Researcher: The target is a thioredoxin domain-containing protein from Aquificaceae, and the binder is a nanobody of 121 residues. Here are the two sequences, each numbered sequentially along the chain as shown.

Target: MWEGFEELTDKDIYDRAISGDKPAVVIFIKPEDPENERWFSLFSRLQRLYGDKVNFFYMDTSKTTSYQDLGIFVFPTVLYFRDTMELDRHDYFPSEEEVERSIRRLLRL
Starting nanobody: QVQLVESGGRLVQTGGSLRLSCAASGDTDSILLIGWFRQAPGKEREFVAAIRWGSGITYYADSVAGRFTISRDNAKNTVALQMNSLKPEDTAIYYCAAKVRDPSRPLFSYWGQGTQVTVSS

Predicted complex (target, then binder):
């Protein structure tokens, strides 16, 4: 389902997303959640617009535990990282305008 | 800065109950969540339970749901973990931790020193 997004594991989330060389959008999911389809549809549109400047990732929380250290207990949840800083999060289904605003913060726009 | 002090860990028998306490001090207005984590010897630390500081909404790991209850005493800036129906696999050092409102600290970033819980057969 998450075509165009890179899957993160507990071993690589810090180096690739939190402290990565590009800003990151990370979506934390449960694999069989019916909500995943509309979240993917929304973020795929933003990935097509910003994917050359922002890395888009997902994490399967059925296979990982590191999301707990980030205080994520509702799914899906999206976090926005730049230079080890969490600049935003949505623990509800955001509008496209909200997502784009958060991405613009990542890009200093 | 937030300081956290756990108390209440001890030896109990299987099926028993125990109440842990976590006292928060310092910049408690910055706290978003208080959580309990635990670590058994030779294992990775694991999440146990968390409570939102303001709203009081609670979250539990599947392994403790229905047996453990997290609560906050608003008057004392303390968080309690009531542990019932204890099993040997609950044996661990239990840590209280705080996640704060600070973009540069996305993780649970303030930790107590831990309190040992041992559940005997």

How does the starting design sit?

Modeller: Everything here, structures and binding effects alike, is a computed prediction; no measurement stands behind it. In the model, CDR3 does much of the work. Binder Phe108 and Pro103 make backbone-to-backbone hydrogen bonds with target Asp69 and Glu86. The Phe108 side chain also lies against target Asp69 and Phe73, Leu107 against target Asp69 and Leu70, and Pro106 against target Phe81. Lys99 touches target Leu70 and Gly71 and forms a salt bridge with Glu86, though target Arg89, of like charge, is close by.

Around target Phe73 gather binder Ala50 and Tyr59 from CDR2 and Phe47 from the framework, which also meets target Gln68. Leu33 in CDR1 rests on target Gly71. Two more salt bridges, binder Arg45 to target Asp69 and binder Arg52 to target Asp91, complete the picture. This design is the first template.

Researcher: The first step is Pro106Val, in CDR3. What does it do?

Modeller: It is far inferior by the score, so the template stays. Pro106 touches target Phe81, while the position of the new valine is not predicted with confidence. Both side chains are nonpolar and modest in size, so the contacts don't explain so large a drop.

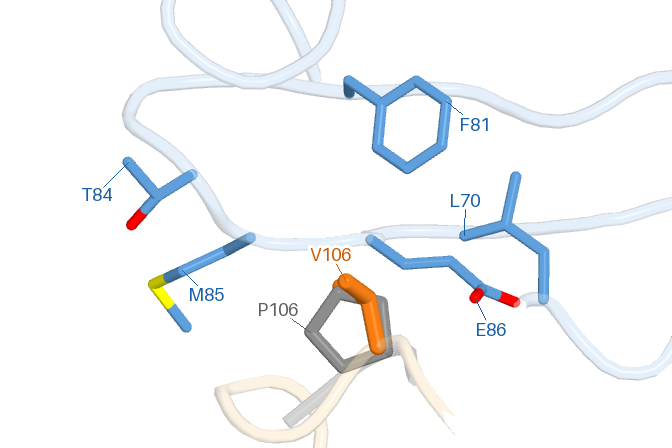
Close-up of Pro106Val, with the old side chain in gray, the new one in orange and target residues Leu70, Phe81, Thr84, Met85 and Glu86 in blue. Only one of the repeated predictions is pictured each time, with dashes for its possible hydrogen bonds; the text goes by what most predictions agree on, which may be fewer bonds.

Researcher: Next, on the same template, Phe108Ala, also in CDR3?

Modeller: This mutation is predicted to diminish binding greatly, and the template is unchanged. Phe108 lies on target Phe73 and Asp69, besides its backbone hydrogen bond to Asp69. The model gives no reliable placement for Ala108. Alanine is much smaller and has no ring, which probably leaves target Phe73 poorly covered.

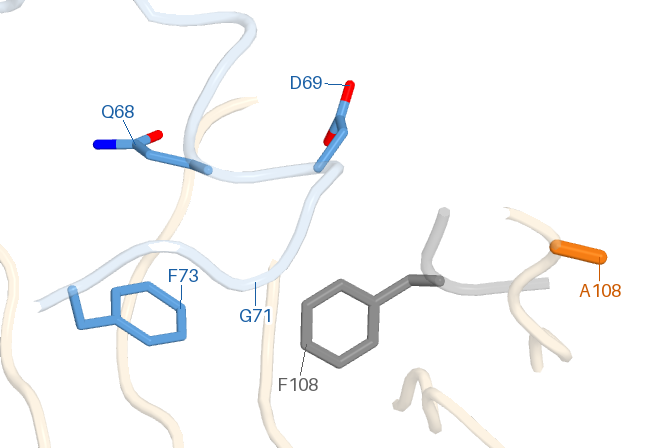
Close-up of Phe108Ala, laid onto the earlier design's pose, with target residues Gln68, Asp69, Gly71 and Phe73.

Researcher: Now a double step in CDR3, Pro103Tyr with Pro106Phe?

Modeller: The pair ranks much lower than the template, which is kept. Pro103 offers target Glu86 a backbone hydrogen bond, and Pro106 meets target Phe81; neither replacement has a dependable pose. Two large rings in place of two compact residues may be too bulky here, but the step can't say which mutation does the harm.

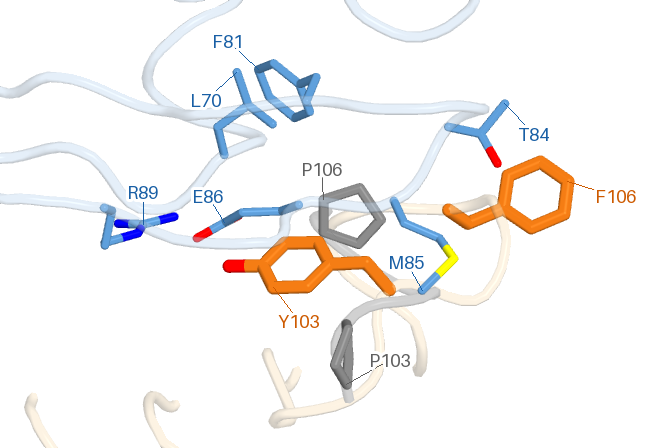
Close-up of Pro103Tyr and Pro106Phe, laid onto the earlier design's pose, with target residues Leu70, Phe81, Thr84, Met85, Glu86 and Arg89.

Researcher: What about Phe108Tyr, which keeps the ring?

Modeller: It underperforms in silico, and the template stands. The original phenylalanine rests against target Phe73 and Asp69; where the tyrosine goes is uncertain. The ring remains, so the likeliest culprit is the added hydroxyl, a polar group brought to a spot where a nonpolar ring meets target Phe73.

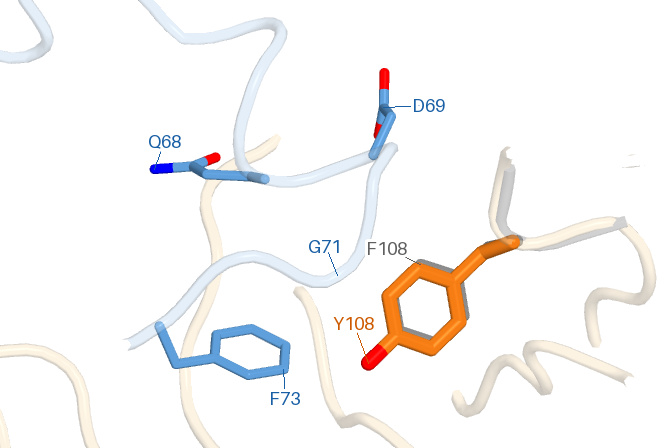
Close-up of Phe108Tyr with target residues Gln68, Asp69, Gly71 and Phe73.

Researcher: Then Pro103Leu, on its own?

Modeller: Predicted binding falls sharply, so the mutation is dropped. What Pro103 contributes is the backbone hydrogen bond to target Glu86, and the model is unsure of the interface around Leu103. Leucine has a backbone too, so the loss perhaps reflects its larger side chain disturbing the loop.

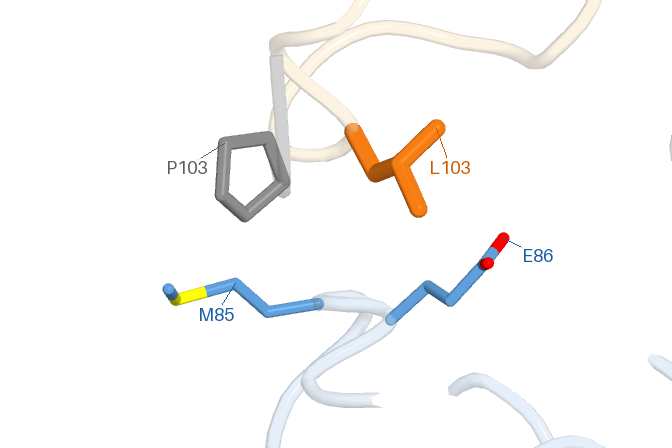
Close-up of Pro103Leu, laid onto the earlier design's pose, with target residues Met85 and Glu86.

Researcher: Moving to CDR1, what does Leu33Arg do?

Modeller: It is predicted to destabilize the complex severely, and the template holds. Leu33 makes a nonpolar contact with target Gly71, whereas the arginine's position is left open by the model. A long, charged side chain is probably a poor substitute for a greasy one at this buried contact.

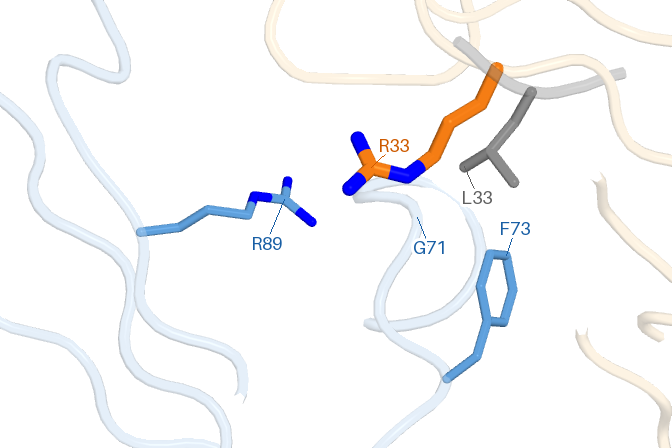
Close-up of Leu33Arg with target residues Gly71, Phe73 and Arg89.

Researcher: And Arg101Tyr, back in CDR3?

Modeller: The variant is inferior by the score, and the template remains. Arg101 has no lasting contact with the target, and Tyr101 can't be placed with confidence. The contacts therefore give no reason for the drop.

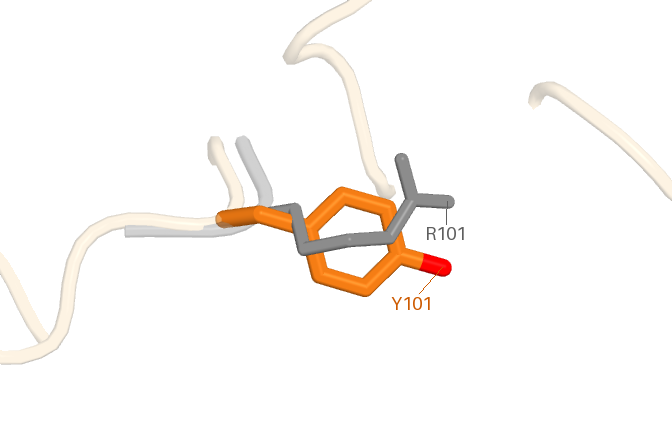
Close-up of Arg101Tyr; no target residue is near enough to be drawn.

Researcher: Another CDR3 pair: Pro103Tyr with Pro106Leu?

Modeller: Together they rank far lower than the template, which carries on. The residues replaced are the one with a backbone hydrogen bond to target Glu86 and the one touching target Phe81. Neither new side chain is modelled reliably. Both are larger than proline, so crowding is a fair guess, with the blame again undivided.

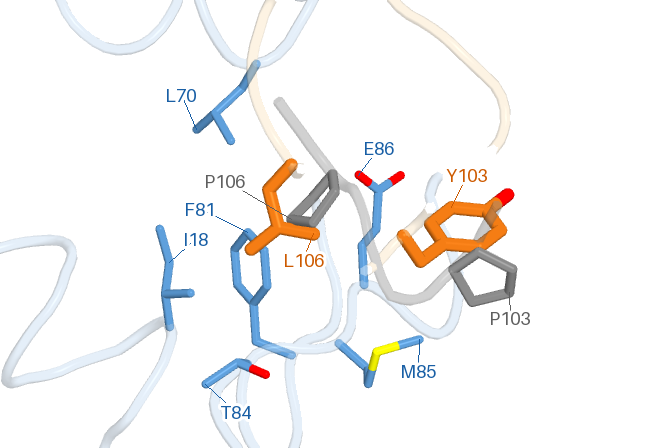
Close-up of Pro103Tyr and Pro106Leu with target residues Ile18, Leu70, Phe81, Thr84, Met85 and Glu86.

Researcher: Now Asp29Phe, in CDR1?

Modeller: This one outperforms the template in silico and becomes the new template. Neither Asp29 nor Phe29 keeps a steady contact with the target, so the interface offers no explanation. The step swaps a charged residue for an aromatic one, but how that helps is not visible in the contacts.

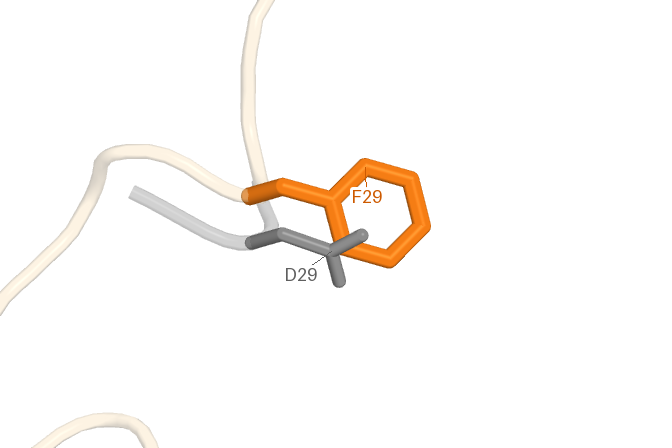
Close-up of Asp29Phe; no target residue is near enough to be drawn.

Researcher: With Phe29 carried forward, what does Ala50Tyr in CDR2 do?

Modeller: It is predicted to diminish binding by a wide margin, so the Phe29 template stays. Ala50 is a small residue lying against target Phe73. The tyrosine's pose is not trustworthy, but a likely reason is size: a large ring has to fit where a single methyl group sits.

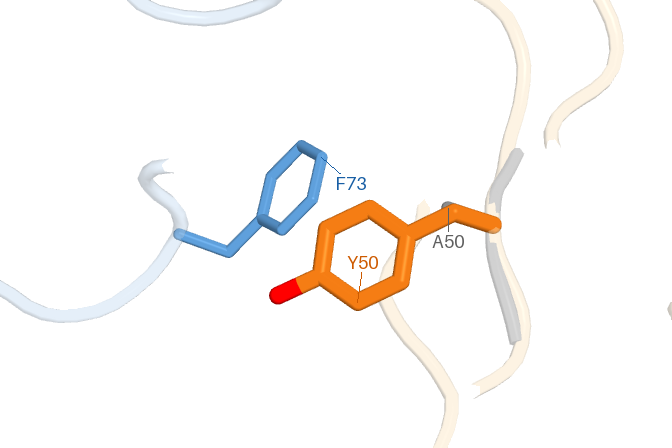
Close-up of Ala50Tyr, laid onto the earlier design's pose, with target residue Phe73.

Researcher: And Leu107Phe, in CDR3?

Modeller: It is far superior by the score, and it joins Phe29 in the template. Leu107 touches target Asp69 and Leu70; Phe107 keeps both and adds target Ile18. The larger aromatic side chain probably covers more of this partly nonpolar patch.

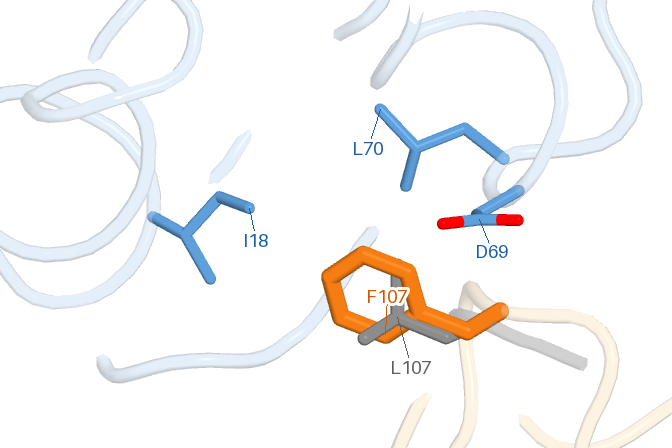
Close-up of Leu107Phe with target residues Ile18, Asp69 and Leu70.

Researcher: On that template, Ala50Leu with Pro106Val?

Modeller: The double mutant ranks much lower and is set aside. Ala50 still lies on target Phe73, and Pro106 now reaches target Leu70 as well as Phe81. Neither new side chain has a clear pose. Leucine may be too large for position 50, though the step doesn't separate its effect from that of Val106.

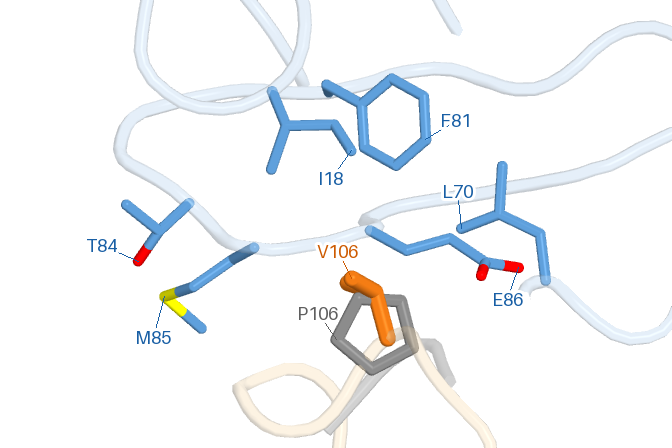
Close-up of Pro106Val with target residues Ile18, Leu70, Phe81, Thr84, Met85 and Glu86.

Researcher: What happens with Phe107Val and Phe108Asn together?

Modeller: The complex is predicted to be strongly destabilized, so both phenylalanines stay in the template. Phe107 covers target Ile18, Asp69 and Leu70, and Phe108 meets Asp69 and Phe73 while its backbone bonds to Asp69. The replacements are not confidently placed. Two aromatic rings give way to a smaller side chain and a polar one, a plausible cause that can't be split between them.

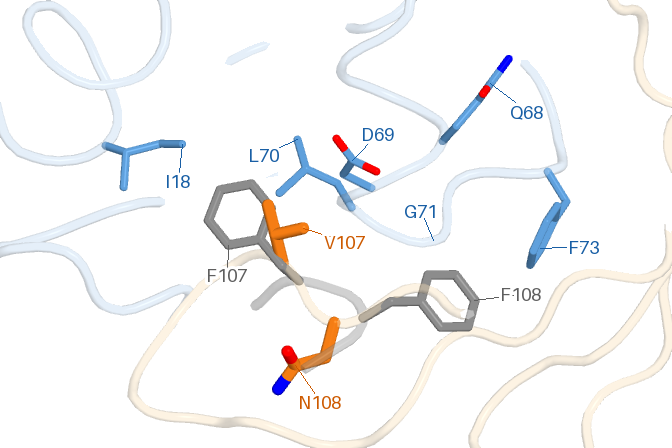
Close-up of Phe107Val and Phe108Asn with target residues Ile18, Gln68, Asp69, Leu70, Gly71 and Phe73.

Researcher: Next, Tyr59Arg in CDR2?

Modeller: It badly underperforms in silico, and the template is retained. Tyr59 lays its ring against target Phe73, while Arg59 has no well-defined position. Trading an aromatic side chain for a charged one probably costs the match with that aromatic neighbour.

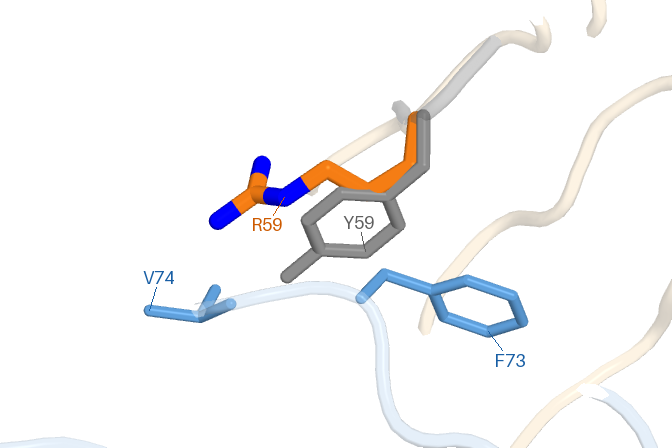
Close-up of Tyr59Arg with target residues Phe73 and Val74.

Researcher: Then Pro106Ile with Phe107Leu?

Modeller: The pair is far inferior by the score, and the template persists. Ile106 actually touches more of the target: Ile18, Leu70, Met85 and Glu86, though no longer Phe81. Leu107 keeps target Asp69 and Leu70 but loses Ile18. Giving up the larger aromatic residue at 107 may contribute, yet the share of each mutation is unknown.

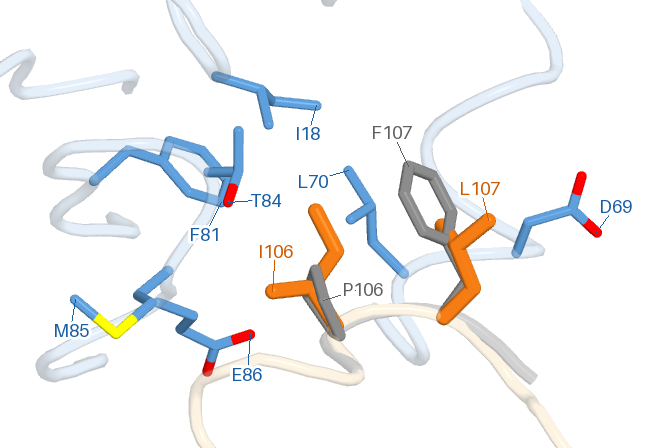
Close-up of Pro106Ile and Phe107Leu with target residues Ile18, Asp69, Leu70, Phe81, Thr84, Met85 and Glu86.

Researcher: What does Tyr59Leu do?

Modeller: Predicted binding drops heavily, so Tyr59 remains. Leu59 does keep the contact with target Phe73, but framework residue Phe47 of the binder loses its own contact there. A nonpolar side chain alone seems not to be enough; the tyrosine's aromatic ring is probably what suits target Phe73.

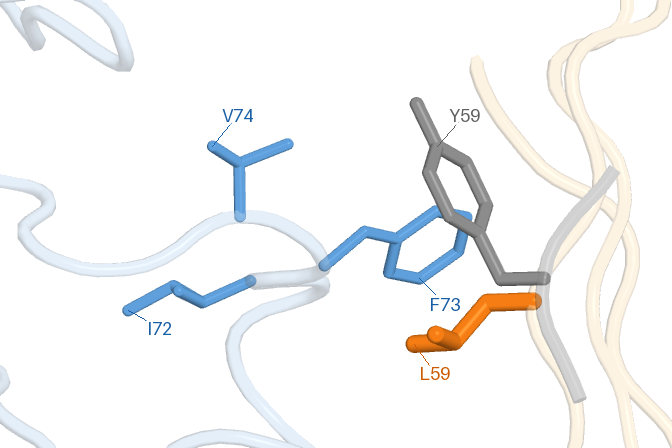
Close-up of Tyr59Leu with target residues Ile72, Phe73 and Val74.

Researcher: And Pro106His?

Modeller: It ranks far below the template, which is unchanged. Pro106 lies against target Leu70 and Phe81, both nonpolar, and the histidine is not settled in the model. Its more polar ring is likely a poor partner for those two.

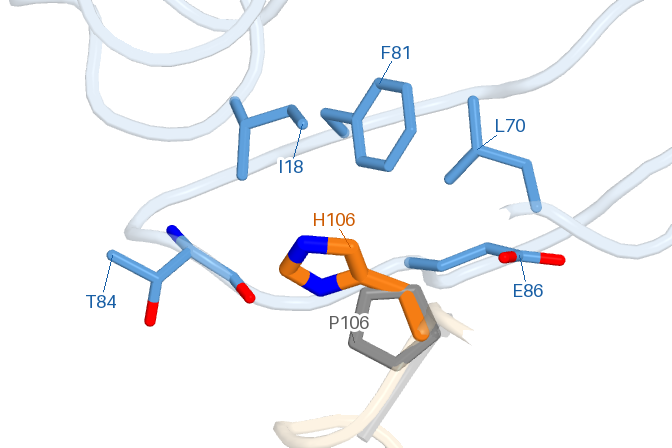
Close-up of Pro106His with target residues Ile18, Leu70, Phe81, Thr84 and Glu86.

Researcher: Now Ser104Gly with Phe108Ile, both in CDR3?

Modeller: Together they are predicted to weaken binding greatly, and the template stays. Ser104 only grazes target Met85, and Gly104 does little more, brushing Thr84 and Met85. Ile108 preserves the backbone hydrogen bond and the contact with target Asp69 but loses Phe73. The missing aromatic ring is a reasonable suspect, though the two mutations aren't tested apart.

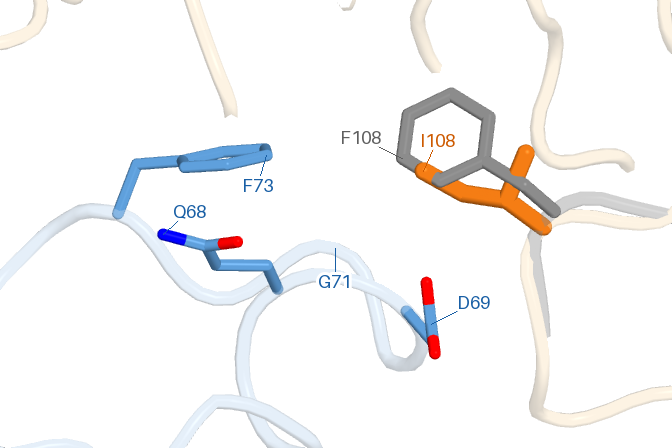
Close-up of Phe108Ile with target residues Gln68, Asp69, Gly71 and Phe73.

Researcher: And Arg105Leu with Pro106Val?

Modeller: The pair is superior by the score and is taken into the template. Position 105 has no steady target contact before or after. Val106 keeps target Leu70 and Phe81 and adds Ile18, Met85 and Glu86, so wider nonpolar contact may help. Since Pro106Val fares badly alone in the starting design and beside Ala50Leu, its benefit appears to depend on its surroundings, and neither mutation can claim the credit.

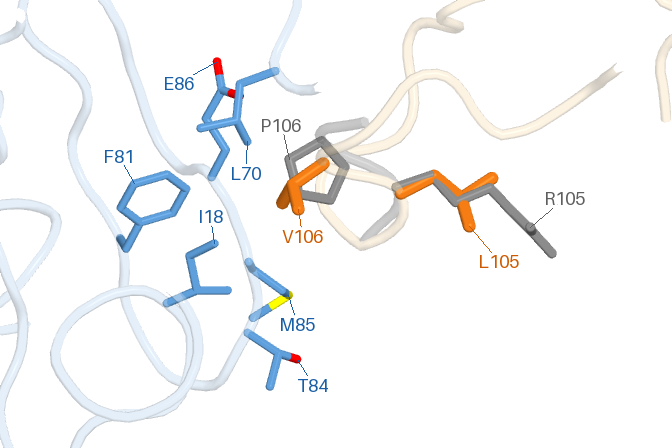
Close-up of Arg105Leu and Pro106Val with target residues Ile18, Leu70, Phe81, Thr84, Met85 and Glu86.

Researcher: Where does that leave the design?

Modeller: This last template is the best overall, and it ranks far higher than the starting design. It carries Asp29Phe, Arg105Leu, Pro106Val and Leu107Phe.

Final nanobody: QVQLVESGGRLVQTGGSLRLSCAASGDTFSILLIGWFRQAPGKEREFVAAIRWGSGITYYADSVAGRFTISRDNAKNTVALQMNSLKPEDTAIYYCAAKVRDPSLVFFSYWGQGTQVTVSS

Its interface is modelled with confidence. The original salt bridges and backbone hydrogen bonds persist, Phe107 now also reaches target Tyr14, and Tyr59 also touches target Val74.

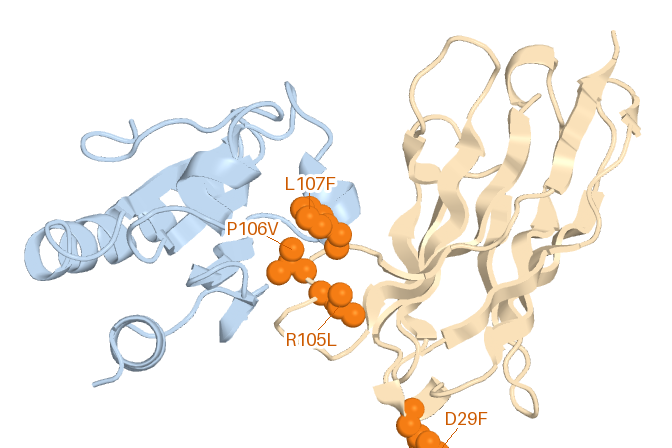
The whole final complex, with the target in pale blue, the binder in pale orange and the side chains that differ from the start as orange spheres.

Researcher: So what does this target want from a binder?

Modeller: The predictions favor aromatic residues at two neighbouring CDR3 positions. At 108, phenylalanine suits target Phe73 and Asp69: alanine and tyrosine each do worse alone, as do isoleucine and asparagine within pairs. At 107, phenylalanine is favored over leucine, reaching across target Ile18, Asp69 and Leu70.

Around target Phe73, they favor tyrosine at 59, where both arginine and leucine fail, and a small residue at 50. Tyrosine is too much there, and leucine fares poorly in a pair. Position 33 favors nonpolar leucine over charged arginine.

Position 103 is best left as proline, whose backbone bonds to target Glu86. Position 106 faces nonpolar target residues and disfavors histidine. Valine is favored there only together with Leu105, on a template that already has Phe107; larger residues appear only in losing pairs, so their own effects stay unclear.

Binder Arg45, Arg52 and Lys99 pair with acidic target residues. They are never varied, so keeping them is a sensible inference from charge, not a tested lesson. Finally, positions 29 and 101 affect the ranking without steady target contacts: phenylalanine is favored at 29, and arginine over tyrosine at 101, for reasons the contacts don't reveal.